Antibody design against an ArnR1-like winged helix-turn-helix protein

A lone tyrosine is the only aromatic residue in this binding site, a mostly helical surface of charged and aliphatic side chains. The target is an ArnR1-like winged helix-turn-helix domain-containing protein from Candidatus Nitrosocosmicus oleophilus, or possibly one domain of it.

Target sequence: MLLSLKEDLIVKILEISKEGIAKSKIFESLTYLSKSQINRTLAYIVDNRMLQFTEINLQYVTTDKGLSYLEDRYNQKL

Starting antibody Fv: VH: QVQLVESGGGLVKPGGSLRLSCAASGFTFSSYWMTWIRQAPGQGLEWVSYISASGGKTYYADSVKGRFTISRDNAKNSLFLQMNSLRVEDTAVYYCARGRGPYSLRVWGQGTTVTVSS VL: DIQMTQSPSSLSASVGDRVTITCRASQSIYLSLNWYQQKPGKAPKLLIYAAFILQSGVPSRFSGSGSGTDFTLTISSLQPEDFATYYCQQHLLSYPITFGQGTRLEIK

Modelled complex:
Amino acid sequence: MLLSLKEDLIVKILEISKEGIAKSKIFESLTYLSKSQINRTLAYIVDNRMLQFTEINLQYVTTDKGLSYLEDRYNQKL
Amino acid sequence: QVQLVESGGGLVKPGGSLRLSCAASGFTFSSYWMTWIRQAPGQGLEWVSYISASGGKTYYADSVKGRFTISRDNAKNSLFLQMNSLRVEDTAVYYCARGRGPYSLRVWGQGTTVTVSS
Amino acid sequence: DIQMTQSPSSLSASVGDRVTITCRASQSIYLSLNWYQQKPGKAPKLLIYAAFILQSGVPSRFSGSGSGTDFTLTISSLQPEDFATYYCQQHLLSYPITFGQGTRLEIK
Repeated sequence: MLLSLKEDLIVKILEISKEGIAKSKIFESLTYLSKSQINRTLAYIVDNRMLQFTEINLQYVTTDKGLSYLEDRYNQKL
Repeated sequence: QVQLVESGGGLVKPGGSLRLSCAASGFTFSSYWMTWIRQAPGQGLEWVSYISASGGKTYYADSVKGRFTISRDNAKNSLFLQMNSLRVEDTAVYYCARGRGPYSLRVWGQGTTVTVSS
Repeated sequence: DIQMTQSPSSLSASVGDRVTITCRASQSIYLSLNWYQQKPGKAPKLLIYAAFILQSGVPSRFSGSGSGTDFTLTISSLQPEDFATYYCQQHLLSYPITFGQGTRLEIK
């Protein structure tokens, strides 16, 4: 599976969401990407259980699975 | 209000021991990783140790590994640092701090001073 | 271990100045970089996390930028309360947390 550009966006979203982030802040932070691409990537990483949406704060939060994914990716690049 | 209060600092001779405590209030202590950071006089910040929310995972800086033990009592909202075989270079203000995990430390105590001197 | 080097070690500036402080990591840390402010006798205060995201309650004159190895903290218009020491901190997964040596910002 060819994931190079998509994987970079996944890593970025997981990193900025480690401590909770609103969807509007994600869009604000990644203005060089289309909202459609961001939304598809969010849906993918939520469905993969690497990110979760908390209804109480209306925020995305990186899960333990998402943190493991980040660790694996960072170790590959090192 | 969210608060962390350290205690147990003092003067101790090299080779001695001290036990630091950190009392937490105003938040669900058992849901948060806890971290010890120290700062030697006139120096920068140094990470010492952190512990998972449940207490099941502990991590130490190489400079303290084998001498310091981090622990917590979630029923008493308390964090501890047992410091053994103390050295002059352990002299510092010790802070307990909290973030969502061990990374971004949003809440800090006022610090407690440990002086290791002959 | 990942060494964090701040530059400059100290600087003097006037109220109203634009101030830039840099932090360099010894290897790529992607966005795993925080900035803290510390005033004498006080605990540090988190300003910026994930390299560029402003912590709640921090004035908008503070901003962070960079990724990989080179990071910048900017104060767009310095205020009297901004004179302090600033620390960067890396938290790359699987590595011990390390801080920069600090940058002392003084009144000119």

Every structure and outcome here is computed, with nothing measured in a laboratory. HC and LC mark the binder's heavy and light chains, each numbered sequentially, and residues without either label belong to the target. Each step is compared with the reference, the best design so far.

Step 1. What's the verdict on LC L31F? Prediction: neutral, with binding essentially unchanged. In CDR-L1, the new ring rests against Lys12 as the leucine did, so either hydrophobic side chain seems to suit that lysine. Nearby, LC Ile53 gains contact with Ser29, while LC Tyr30 loses its hydrogen bond to the Asp8 backbone. The starting design remains the reference.

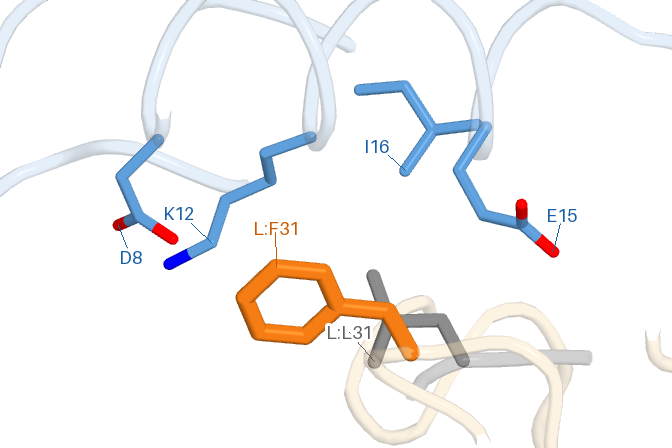
LC L31F near Asp8, Lys12, Glu15 and Ile16, with the old side chain gray, the new one orange and target residues blue. Here and below, any dashes link polar atoms that lie close in one sampled model; a bond that most other predictions lack is treated as absent in the text.

Step 2. How does HC Y103K look for binding? Prediction: poor; binding deteriorates. HC Tyr103, in CDR-H3, lies against Lys18. The model cannot place the variant reliably, so its contacts are unknown. Losing a flat ring that can cover the lysine's carbon chain may be the cost, perhaps compounded by putting like charges together. The tyrosine stays.

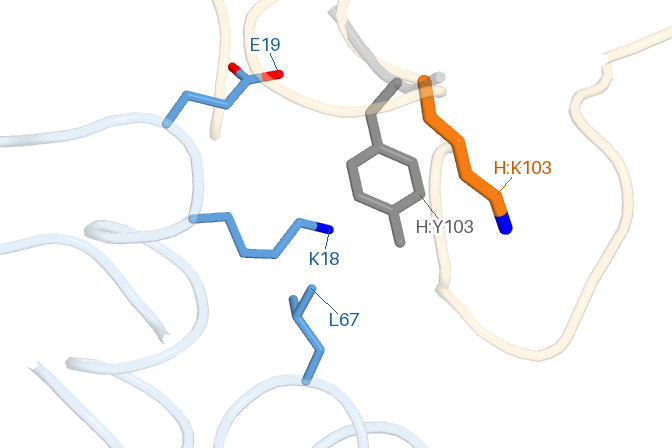
HC Y103K laid onto the earlier design's pose, with Lys18, Glu19 and Leu67.

Step 3. Does the HC S104P variant hold onto the target as well as before? Prediction: no, it holds on less well. HC Ser104, in CDR-H3, hydrogen-bonds to the loop residue Glu19 through both backbone and side chain. Proline has neither an amide hydrogen nor a hydroxyl to donate, which plausibly explains the drop, although the variant's position on the target is uncertain. The serine is kept.

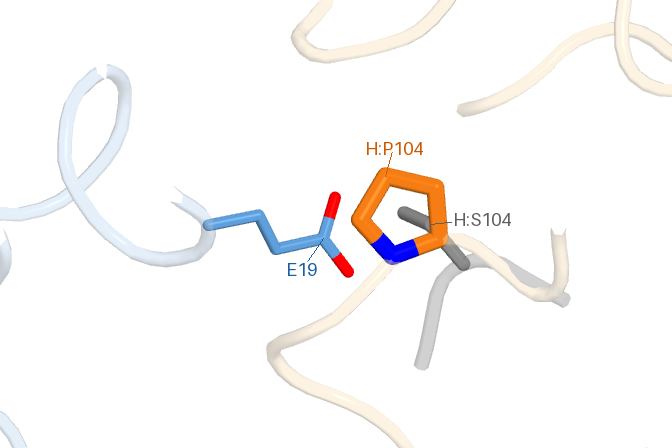
HC S104P laid onto the earlier design's pose, beside Glu19.

Step 4. Is LC S32K an upgrade over the reference for binding? Prediction: no, it's a downgrade. LC Ser32, in CDR-L1, forms a hydrogen bond with Glu15. A lysine could in principle pair with that acid, but no dependable binding arrangement emerges. The spot may call for a short hydroxyl group and lack room for a long, charged chain. The reference stands.

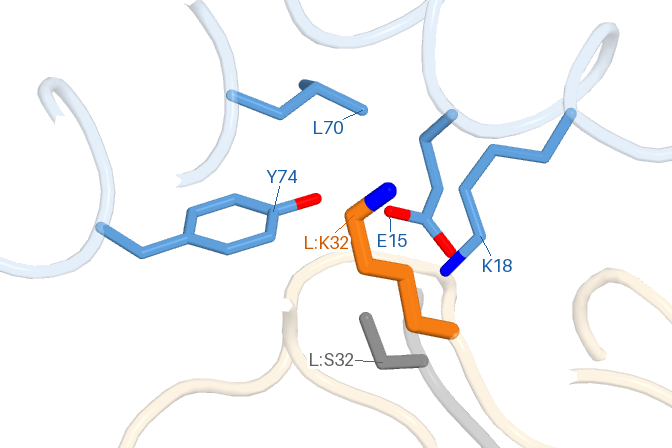
LC S32K laid onto the earlier design's pose, among Glu15, Lys18, Leu70 and Tyr74.

Step 5. Should HC R106G be avoided? Prediction: not necessarily; it's neutral. HC Arg106, in CDR-H3, touches Glu19 and forms a salt bridge with it, whereas glycine makes no lasting contact. The bond from LC Tyr30 to the Asp8 backbone also disappears. The salt bridge thus seems dispensable, perhaps because other CDR-H3 residues also engage Glu19. With nothing gained, the arginine stays.

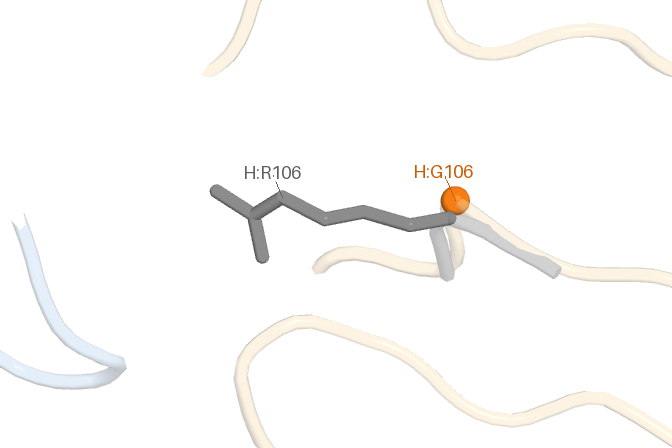
HC R106G with the old binder laid onto the new pose and no target residue close enough to draw.

Step 6. What's the verdict on HC Y103R? Prediction: unfavourable, with weaker binding. The tyrosine's contact with Lys18 gives way to a complex too uncertain to interpret. As with lysine, a flexible, positive side chain appears to be a poor substitute for the aromatic ring. The mutation is dropped.

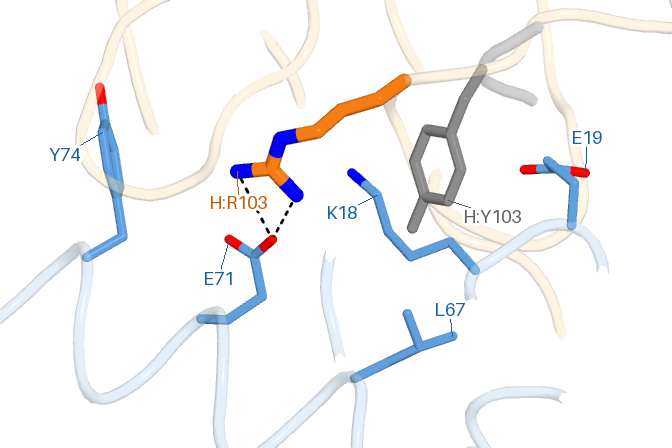
HC Y103R with Lys18, Glu19, Leu67, Glu71 and Tyr74.

Step 7. How does HC G99S look for binding? Prediction: promising; binding improves. Neither glycine nor serine at this CDR-H3 position touches the target consistently, so contacts do not explain the gain. Serine allows fewer backbone shapes than glycine and might steady the loop, but that is conjecture. This variant becomes the reference.

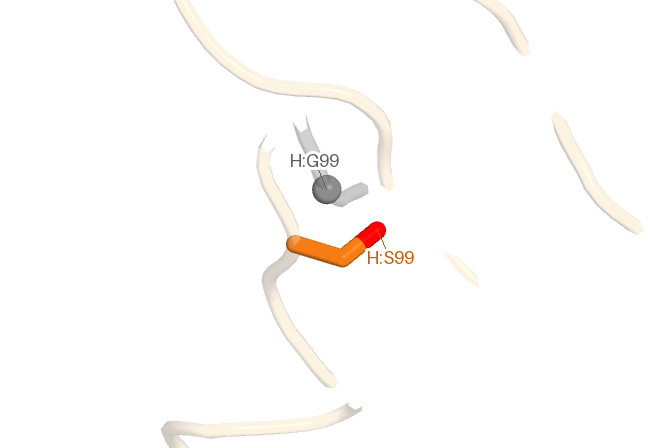
HC G99S, with no target residue near enough to be shown.

Step 8. With HC Ser99 in place, does the HC S104P variant hold onto the target as well as before? Prediction: no, it holds on far less well. In the reference, HC Ser104 still bonds to Glu19 through backbone and side chain, and the proline variant again has no trustworthy placement. A loss in both backgrounds suggests that these bonds, or the loop shape that permits them, are important. The reference is unchanged.

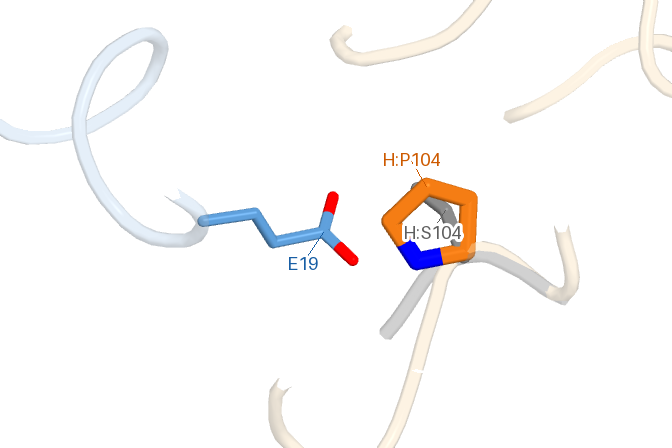
HC S104P from step 8 laid onto the earlier design's pose, next to Glu19.

Step 9. Is HC R100F an upgrade over the reference for binding? Prediction: no, it's a sideways move. At this CDR-H3 position, arginine and phenylalanine both lean on Glu19. Removing the positive charge makes little difference, so the contact seems to be simple packing. The arginine is retained.

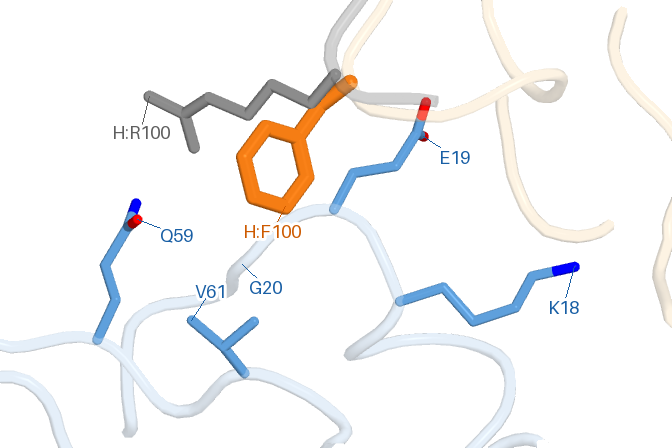
HC R100F with Lys18, Glu19, Gly20, Gln59 and Val61.

Step 10. Should HC Y103N be avoided? Prediction: yes, binding drops sharply. HC Tyr103 now lies against both Lys18 and Glu19, while the asparagine variant cannot be positioned with confidence. Asparagine is uncharged, so repulsion cannot account for every loss at this position. All three replacements lack the broad aromatic ring, making that the likelier common cause. The tyrosine stays.

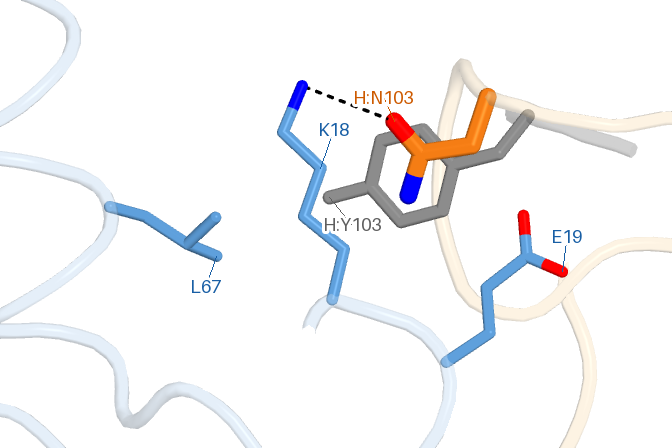
HC Y103N with Lys18, Glu19 and Leu67.

Step 11. What's the verdict on LC Q27M? Prediction: neutral; binding is about the same. LC Gln27, in CDR-L1, only grazes Leu78 at the end of the target chain. Methionine, though more hydrophobic, finds no regular partner, which suggests a position on the fringe of the interface. It is not adopted.

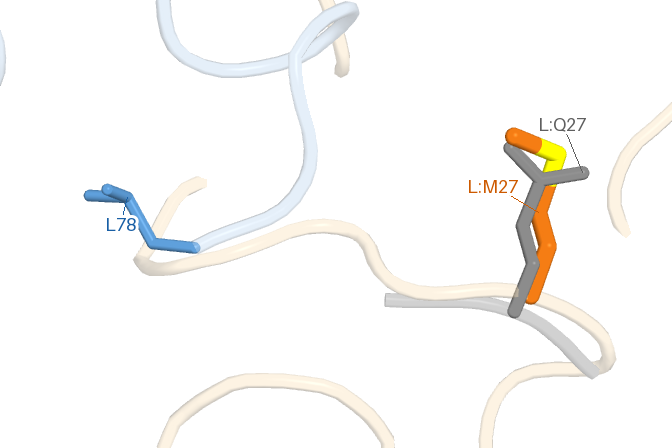
LC Q27M near Leu78.

Step 12. How does LC S28A look for binding? Prediction: unremarkable, with little change in binding. This neighbouring CDR-L1 serine also just brushes Leu78, and alanine loses even that. LC Tyr30 picks up a hydrogen bond to the Tyr74 backbone, with no evident benefit. The reference stands.

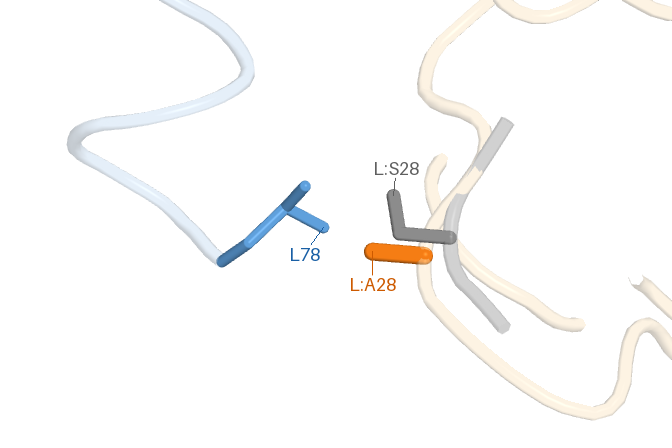
LC S28A near Leu78.

Step 13. Does the LC L92R variant hold onto the target as well as before? Prediction: yes, and even better. LC Leu92, in CDR-L3, rests on Tyr74. Arginine preserves that contact and adds a hydrogen bond to Asn75, so its long stem and polar tip appear to suit this stretch of helix. Other new contacts may help: LC Leu31 meets Glu15, LC Ser32 bonds to Lys18, and LC Leu93 touches Leu67. The variant, which also carries HC G99S, is the new reference.

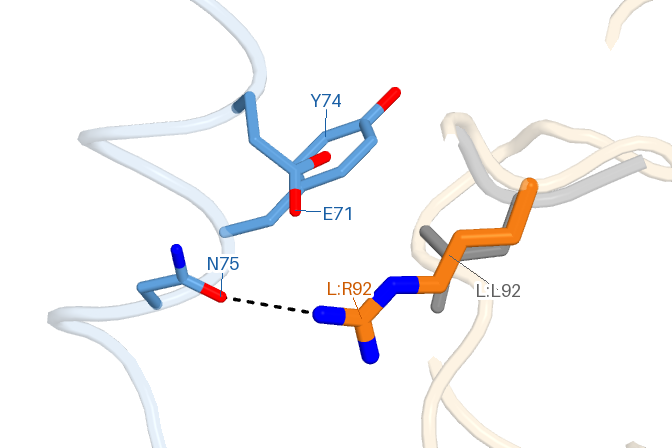
LC L92R with Glu71, Tyr74 and Asn75.

Step 14. Is LC S32P an upgrade over the reference for binding? Prediction: no, it's a downgrade. LC Ser32 now hydrogen-bonds to Glu15, Lys18 and Tyr74, whereas proline merely sits against Glu15 and Tyr74. LC Phe52 also loses contact with Ile16, and LC Leu93 with Leu67. Together with the lysine result, this points to a need for a small side chain that can hydrogen-bond. The serine is kept.

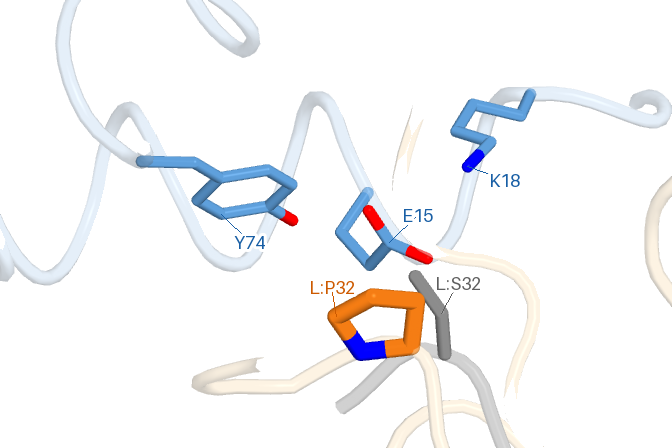
LC S32P among Glu15, Lys18 and Tyr74.

Step 15. Should LC L93I be avoided? Prediction: no, it boosts binding. LC Leu93, in CDR-L3, nestles against Leu67, Leu70, Glu71 and Tyr74. Isoleucine keeps all of these and reaches Lys18 too, while the backbone of LC His91 gains a hydrogen bond to that lysine. Branching closer to the backbone may give a better fit to this largely hydrophobic patch. The mutation is carried forward.

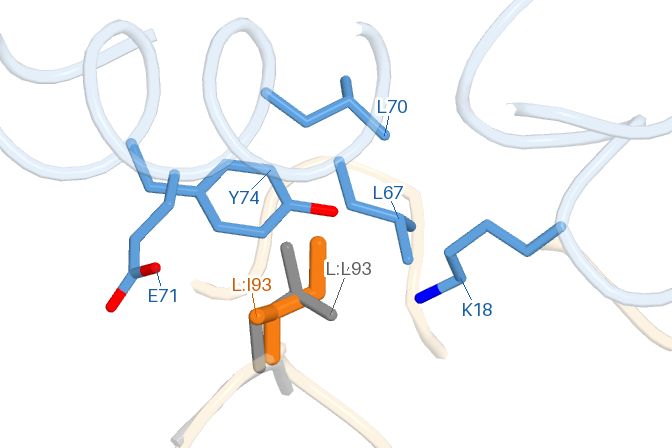
LC L93I with Lys18, Leu67, Leu70, Glu71 and Tyr74.

The best design overall is HC G99S + LC L92R + LC L93I. It is predicted to bind far better than the starting design, though the modelled interface is only moderately certain.

Final sequence: VH: QVQLVESGGGLVKPGGSLRLSCAASGFTFSSYWMTWIRQAPGQGLEWVSYISASGGKTYYADSVKGRFTISRDNAKNSLFLQMNSLRVEDTAVYYCARSRGPYSLRVWGQGTTVTVSS VL: DIQMTQSPSSLSASVGDRVTITCRASQSIYLSLNWYQQKPGKAPKLLIYAAFILQSGVPSRFSGSGSGTDFTLTISSLQPEDFATYYCQQHRISYPITFGQGTRLEIK

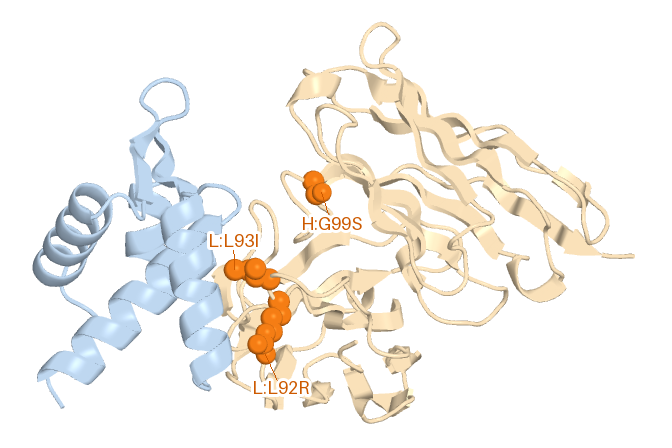
The whole final complex, with the target pale blue, the binder pale orange and side chains that differ from the start as orange spheres.

What does this target want from a binder? Around Lys18 and Glu19, the predictions favor an aromatic tyrosine at HC 103 and a hydrogen-bonding serine at HC 104, supported by serine at HC 99, which makes no steady contact itself. On the helices, they favor a small hydroxyl at LC 32 between Glu15, Lys18 and Tyr74, an arginine at LC 92 spanning Tyr74 and Asn75, and an isoleucine at LC 93 against Leu67 and Leu70. LC Phe52 and LC Ile53 supply hydrophobic contact with Ile16, but their importance is untested.

The substitutions tried at HC 100, HC 106, LC 27, LC 28 and LC 31 make little predicted difference. The predictions argue against lysine, arginine or asparagine at HC 103, proline at HC 104, and lysine or proline at LC 32.